Changing a nanobody against ClpS, step by step

The target was the Clp protease protein ClpS from Bacteroidota, possibly a single domain of it.

Target sequence: MATFIQNSIRDYEDPKRKYEEDVLVLDEVDDVYKLILHNDDIHTFDEVINALIEICNHDLLQAEQCTMLVHYKGKCTVKTGSMDLLKPMHEKLIARSLTSEIV

Starting nanobody, numbered sequentially rather than by an antibody scheme: QVQLQESGGGSVQAGGSLTLSCAASGYTDSISYMGWFRQAPGKENEGVAAIFIRSGSPTYADSVKGRFTISRDNAKDTVYLRMNSLKPEDTAIYYCASYTLYLSPGGSDVYWGQGTQVTVSS

Backbone model:
Amino acid sequence: MATFIQNSIRDYEDPKRKYEEDVLVLDEVDDVYKLILHNDDIHTFDEVINALIEICNHDLLQAEQCTMLVHYKGKCTVKTGSMDLLKPMHEKLIARSLTSEIV
Amino acid sequence: QVQLQESGGGSVQAGGSLTLSCAASGYTDSISYMGWFRQAPGKENEGVAAIFIRSGSPTYADSVKGRFTISRDNAKDTVYLRMNSLKPEDTAIYYCASYTLYLSPGGSDVYWGQGTQVTVSS
């Protein structure tokens, strides 16, 4: 059951976007951090999708895919960037009782 | 507390088309996605197609891509599976399922319909 949906999550991923992020991060950017959302047993899909749209500026499809990854894989990188960019996002996620970290 | 009612199954010749529908009732406000699974005699249950209720984004098993289309109506409590170019290997009992997901798999709810038979003769 879960295996079918997990394989379908891979179909949602944009290979070009994933490749772009990997290539650009390696040698060209100082102070690039990752904002990571971890799963919990408290929040529904709708609550998390709304939070990602409102706080992390996701569109609906991106938020939905990240929420699925958190559900099935345990975590998802929801934003990358400087500490100045990510810290306010992290603080807002924590205010909603979501579990996030900057790494 | 979600009830699913499937309809639209039946017999068809190879190359034909059928459309299945699944109407959800009861506590439907928190359904995250709905999908179709199938089980042929002597085989394990396999996923066929799923649709996220909020976005309408579809997902398909490789074996049905390009032939099957999952959709929802504007009411979002009913999903459809349009099956084109049917083959004998599509013969199975088709089950509708609904998923109410939390941010982790713990506490998530799954509800199943009773199934509808699809038979494709050569």

All structures and effects reported here were computed, not measured.

The first step put asparagine in place of the nanobody's Ser32, isoleucine in place of Tyr33 and threonine in place of Ile53. In CDR1, Ser32 had rested against target Phe45, while Tyr33 touched target Ile5 and hydrogen-bonded to Tyr72. Ile53, in CDR2, had no lasting contact. When these changes were introduced, the predicted complex was tighter, and this design became the incumbent, the base for further changes. Asn32 still met target Phe45, and Thr53 stayed unengaged. Ile33 kept target Ile5 and traded the hydrogen bond for contact with Met68, plausibly suiting that greasy patch, though its contribution was not isolated.

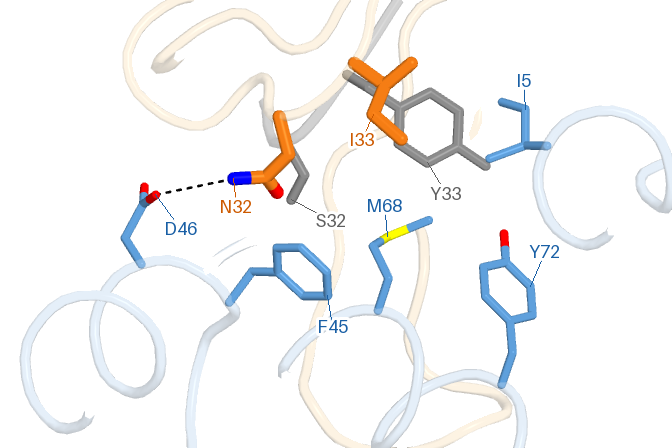
Isoleucine at 33 and asparagine at 32 (orange), with the old side chains (gray) and target Ile5, Phe45, Met68 and Tyr72 (blue). Only one of the repeated predictions is pictured each time, with dashes for its possible hydrogen bonds; a bond that most other predictions lack is treated as absent in the text.

Next came alanine in place of Phe52 and tyrosine in place of Leu103. Phe52, in CDR2, had lain against target Glu64 and Met68. Leu103, in CDR3, had nestled among target Asn39, His43, Val48 and Val70, bonding backbone to backbone with His43. Relative to the incumbent, the pair seemed to strongly disfavor modelled complex formation. No reliable binding arrangement emerged. Tyrosine may have crowded the pocket while alanine left a gap.

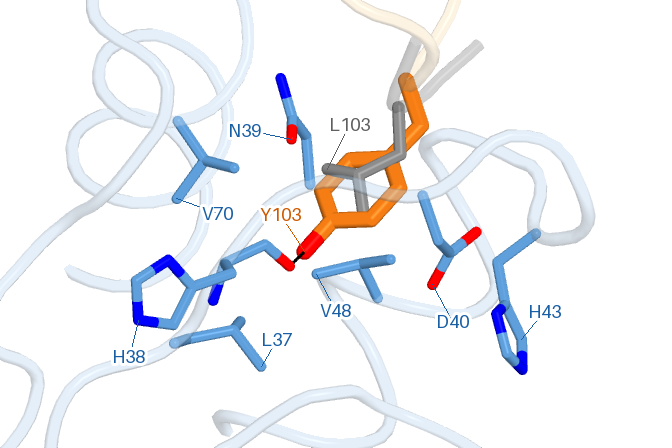
Tyrosine in place of Leu103, with target Asn39, His43, Val48 and Val70.

The third step tried leucine in place of Tyr99, proline in place of Leu101 and arginine in place of the pocket residue Leu103, all in CDR3. Tyr99 had touched target Ile5, and Leu101 had held target Phe45 through packing and a backbone hydrogen bond. This binder was predicted to underperform the incumbent badly. It shifted, bringing Leu99 to target Met68 and Tyr72 and Arg103 to target Ile42, while Pro101 lost steady contact. Proline cannot donate a backbone hydrogen bond, and arginine probably suited the partly nonpolar pocket poorly.

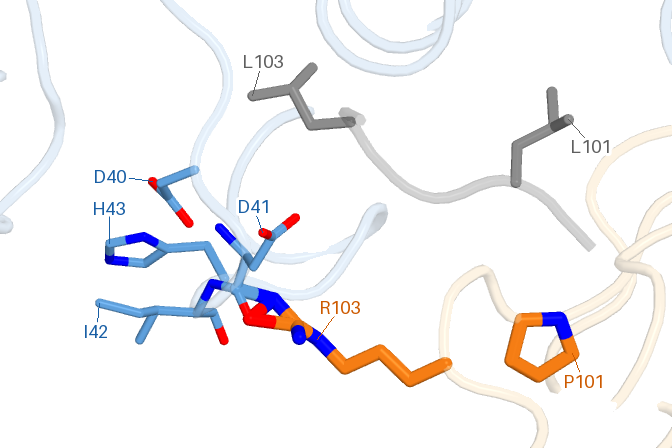
Arginine at 103 and proline at 101 near target Asp40 to His43, with the old binder laid onto the new pose.

The fourth step put tyrosine in place of Arg54, leucine in place of Tyr102 and proline in place of Leu103. Arg54, in CDR2, had formed a salt bridge with target Asp46, hydrogen-bonded to Asn50 and touched Leu60. Tyr102 had touched target Thr44 and bonded through its backbone to His71. With these in place, the modelled binder fell far short of the incumbent and could not be placed with confidence. Losing both the charge pair and the pocket-filling leucine was a likely cause.

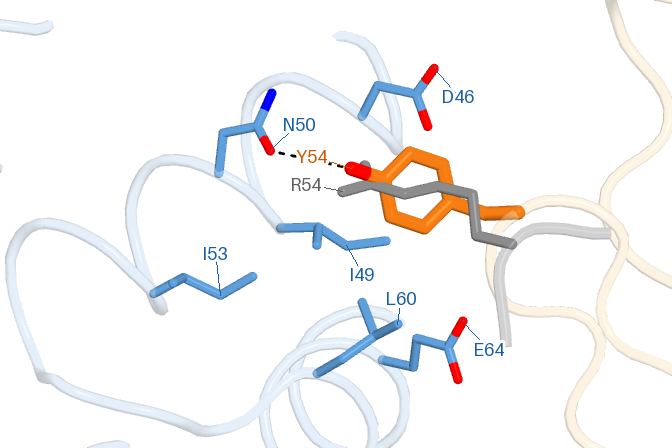
Tyrosine in place of Arg54, with target Asp46, Asn50 and Leu60.

The fifth step put serine back in place of Asn32, against target Phe45, and arginine in place of Tyr102, against target Thr44. When both were introduced, the predicted complex was tighter, and they were carried forward. Both kept those contacts. Arg102 also reached target Asp41 and hydrogen-bonded to the backbone of Ile42, while the binder's Leu103 gained a backbone bond to target Asp40. A long, positive side chain probably suited this acidic loop.

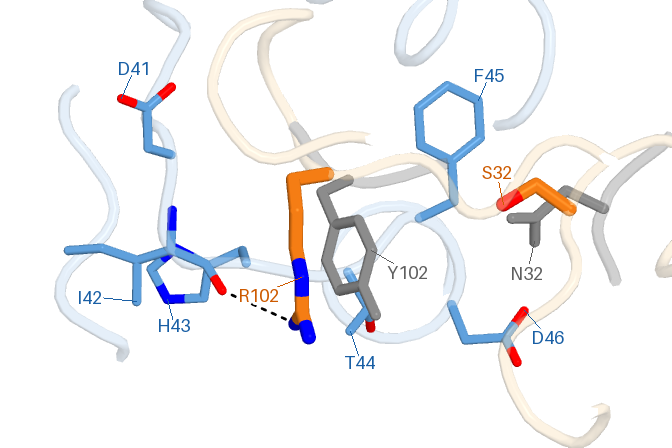
Arginine at 102 and serine at 32, with target Asp41, Ile42, Thr44 and Phe45.

Then came leucine in place of Ser32, tryptophan in place of Tyr99 and lysine in place of Arg102, which had faced target Phe45, Ile5 and the acidic loop respectively. Relative to the incumbent, these were predicted to disfavor complex formation heavily, leaving no trustworthy pose. Keeping the charge at 102 was not enough here, although the two bulkier residues could equally have been responsible.

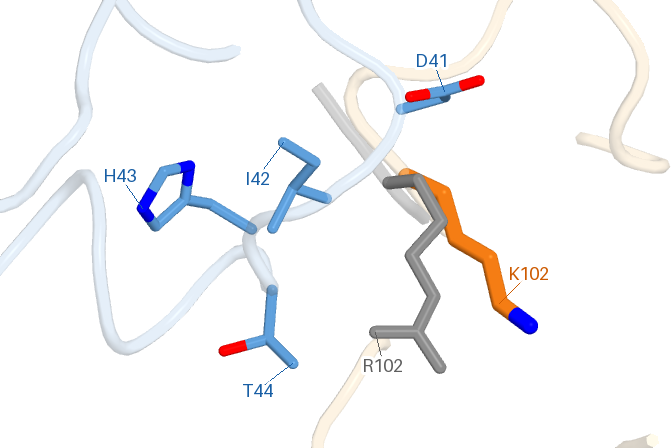
Lysine in place of Arg102, with target Asp41 to Thr44.

The seventh step tried threonine in place of Ser55 and tyrosine in place of Ser57, in CDR2. Ser55 had touched target Leu60 and hydrogen-bonded to Glu64 through backbone and side chain, while Ser57 only grazed target Leu61 and Glu64. This binder was computed to trail the incumbent by a wide margin. Both new residues engaged target Tyr12, but the Glu64 bonds vanished, as did CDR1's contacts with target Phe45 and Met68. The added bulk may have unseated the loops.

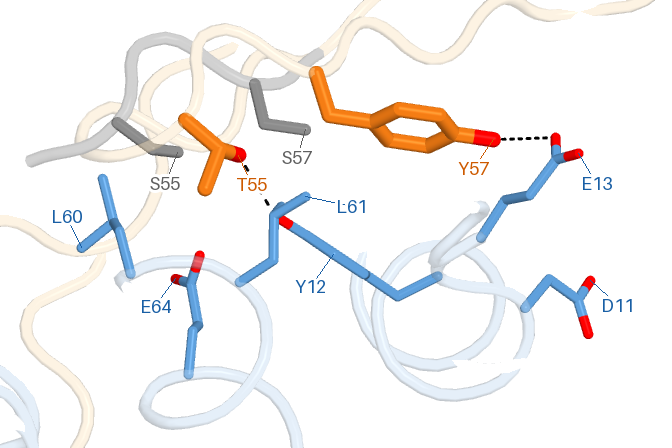
Threonine at 55 and tyrosine at 57, with target Tyr12, Leu60 and Glu64.

The eighth step put methionine in place of Leu103, in the pocket, and arginine in place of Gly106, a CDR3 residue that had just brushed target Asp41. With these in place, the binder was predicted to outperform the incumbent, and replaced it. Met103 kept leucine's packing partners and added target Leu37, His43 and Leu98, suggesting that a flexible, unbranched chain filled the pocket better. Arg106 formed a salt bridge with target Asp41, so either change could have helped.

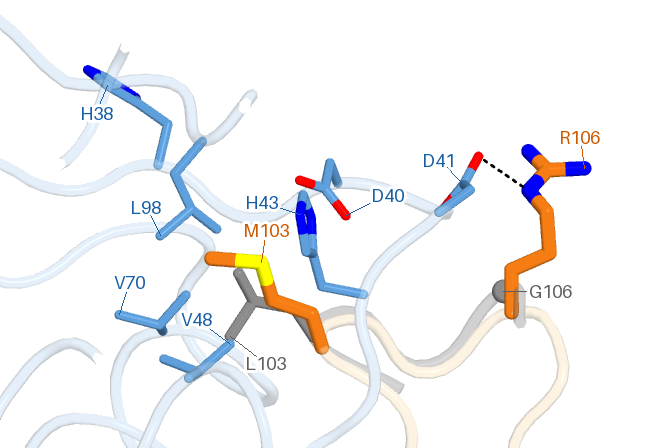
Methionine at 103 and arginine at 106, with target Asp41, His43, Val70 and Leu98.

Next were threonine in place of Ala50, in CDR2, and asparagine in place of Arg106. Ala50 had scarcely reached target Phe4 and Ile5, and Arg106 had held the salt bridge. When these were introduced, the modelled complex was tighter, giving a new incumbent. Thr50 settled against both helix residues, Asn106 hydrogen-bonded to target Asp41, and the binder's Ser104 gained a backbone bond to target His71. Fuller packing may have helped, and that salt bridge appeared dispensable.

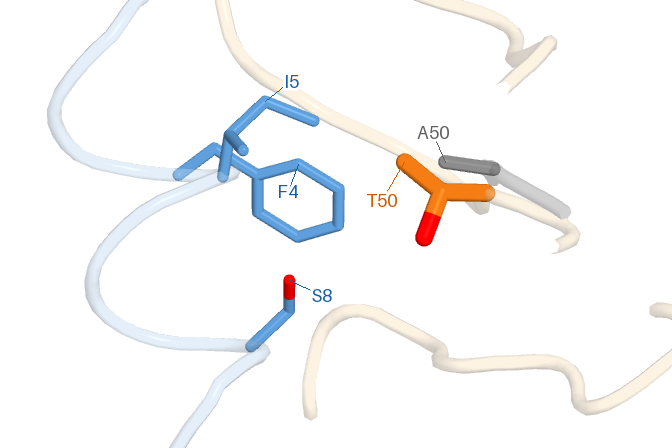
Threonine in place of Ala50, with target Phe4, Ile5 and Ser8.

The tenth step tried proline in place of Ser55 and glutamate in place of Asn106, the hydrogen-bond partners of target Glu64 and Asp41. Relative to the incumbent, they seemed to sharply disfavor the predicted complex, whose geometry became uncertain. Proline lacks serine's hydrogen-bond donors, and glutamate may have repelled the aspartate.

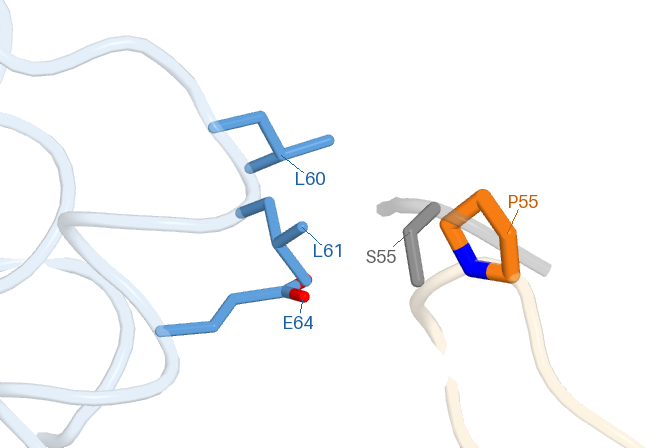
Proline in place of Ser55, with target Leu60, Leu61 and Glu64.

The eleventh step put tyrosine in place of Thr50, against target Phe4 and Ile5, and serine in place of Phe52, against target Phe45, Glu64 and Met68. This binder was predicted to underperform the incumbent. Tyr50 kept its packing and bonded to target Ser8, while Ser52 bonded to target Glu64. The new hydrogen bonds apparently did not repay the loss of phenylalanine's packing.

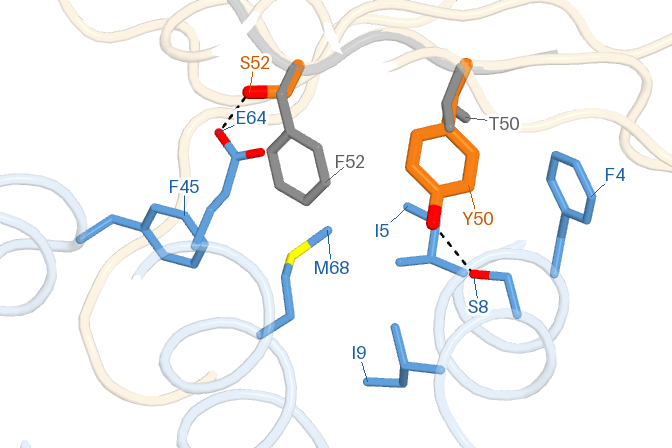
Tyrosine at 50 and serine at 52, with target Phe4, Ser8, Glu64 and Met68.

Then came tyrosine in place of Ser32 and alanine in place of Leu101, both neighbors of target Phe45. With these in place, the binder was computed to fare far worse than the incumbent, with no dependable pose. Tyrosine may have crowded that ring, or alanine left it uncovered.

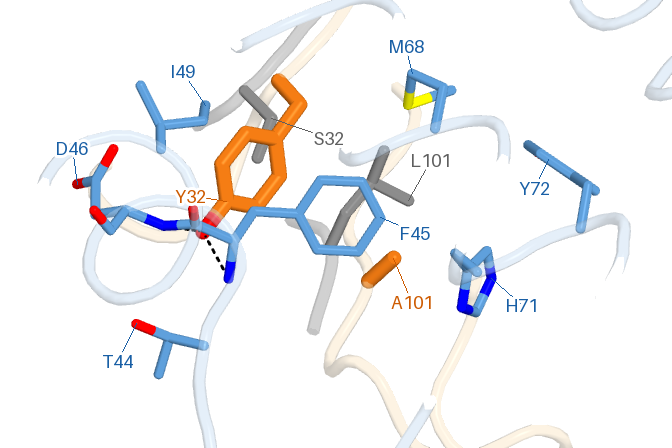
Alanine at 101 and tyrosine at 32, with target Phe45 and His71.

The thirteenth step tried asparagine in place of Arg54, the partner of target Asp46, and alanine in place of Arg102, which had held target Ile42 and Thr44. When both were introduced, the predicted complex was much weaker and its arrangement unclear. The short, neutral replacements probably could not reach those partners.

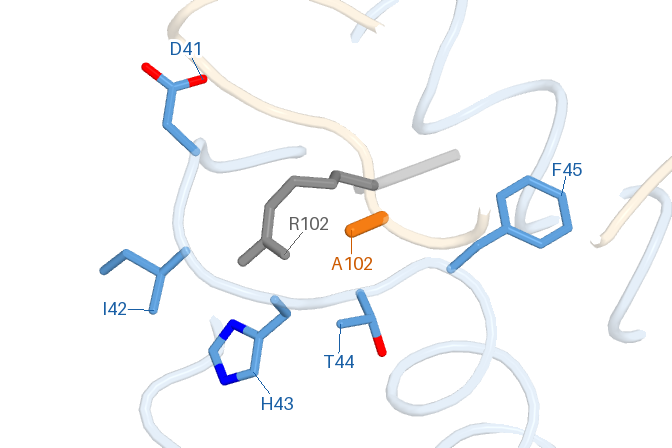
Alanine in place of Arg102 near target Asp41 to Phe45, with the variant laid onto the earlier pose.

The fourteenth step put arginine in place of Ser32, beside target Phe45, and glutamate in place of Met103, in the pocket. Relative to the incumbent, these seemed to greatly disfavor modelled complex formation. No reliable contacts could be read, but burying a negative charge near target Asp40 would probably be costly.

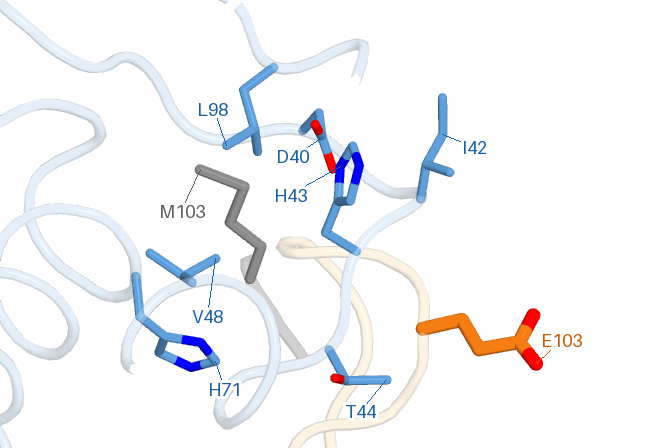
Glutamate in place of Met103 near target Asp40, Val48 and Leu98, with the variant laid onto the earlier pose.

Next were alanine in place of Ser55, bonded to target Glu64, and arginine in place of Leu101, against target Phe45 and His71. This binder was predicted to lag far behind the incumbent and had no convincing placement. The lost hydroxyl, or a charge replacing nonpolar packing, could explain it.

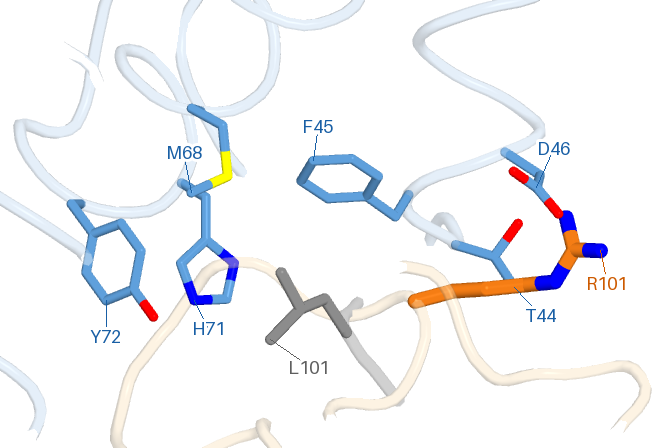
Arginine in place of Leu101 near target Phe45 and His71, with the variant laid onto the earlier pose.

The sixteenth step tried aspartate in place of Ser55, facing target Glu64, and phenylalanine in place of Tyr99, touching target Ile5. With these in place, the modelled binder greatly underperformed the incumbent, and its position was uncertain. Repulsion between the acids seemed likely, though tyrosine's hydroxyl may also have mattered.

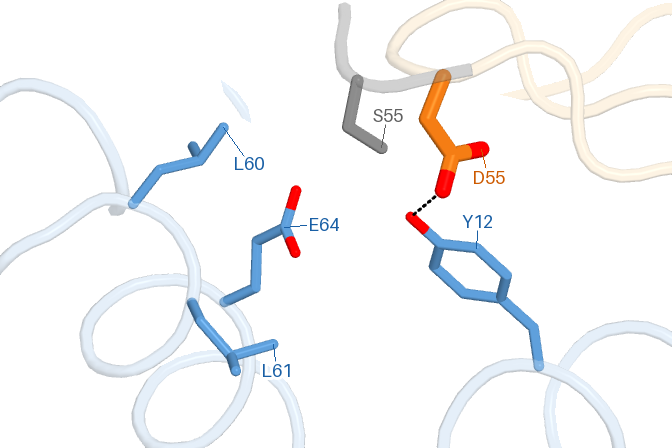
Aspartate in place of Ser55, with target Leu60 and Glu64.

The seventeenth step put asparagine in place of Phe52, against target Phe45, Glu64 and Met68, and glycine in place of Arg54, paired with target Asp46. When these were introduced, the predicted complex was far weaker, with no well-defined pose. CDR2 had presumably lost both its aromatic and its charged anchor.

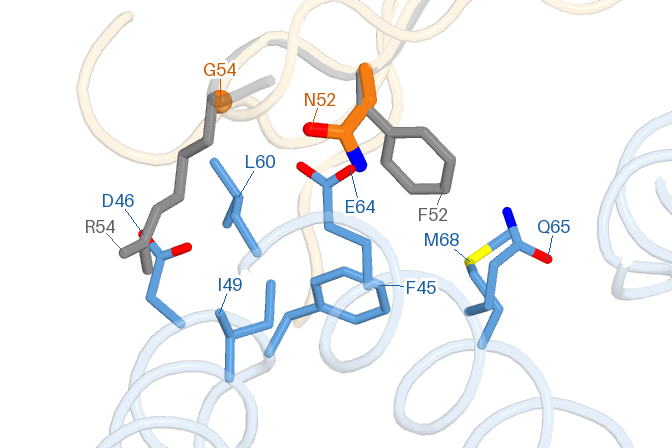
Glycine at 54 and asparagine at 52 near target Phe45, Asp46 and Met68, with the variant laid onto the earlier pose.

The best design was therefore the one from the ninth step, predicted to bind far better than the start. It carried Ile33, Thr50, Thr53, Arg102, Met103 and Asn106.

Final sequence: QVQLQESGGGSVQAGGSLTLSCAASGYTDSISIMGWFRQAPGKENEGVATIFTRSGSPTYADSVKGRFTISRDNAKDTVYLRMNSLKPEDTAIYYCASYTLRMSPNGSDVYWGQGTQVTVSS

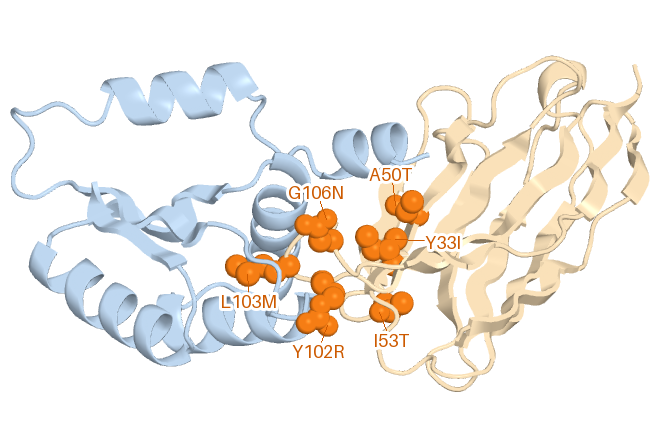
The final complex, with the target pale blue, the binder pale orange and side chains that differ from the start as orange spheres.

Overall, the predictions favored a CDR3 that made backbone hydrogen bonds along target Asp40 to Phe45. It worked best with leucine at 101 against target Phe45, arginine at 102 beside the acidic loop, flexible, nonpolar methionine at 103 in the pocket, and hydrogen-bond donors at 104 and 106 for target Asp41. In CDR2, they favored aromatic Phe52, positive Arg54 opposite target Asp46, and small Ser55 bonding to target Glu64. Modest packing side chains at 33 and 50 suited the helix around target Ile5.

Because changes always came in groups, these preferences remain inferences. The predictions went against designs with bulk at 32, small polar residues or alanine at 52, a charged residue, tyrosine or proline at 103, an acid at 106, or any of the replacements tried at 54, 55, 99 and 101.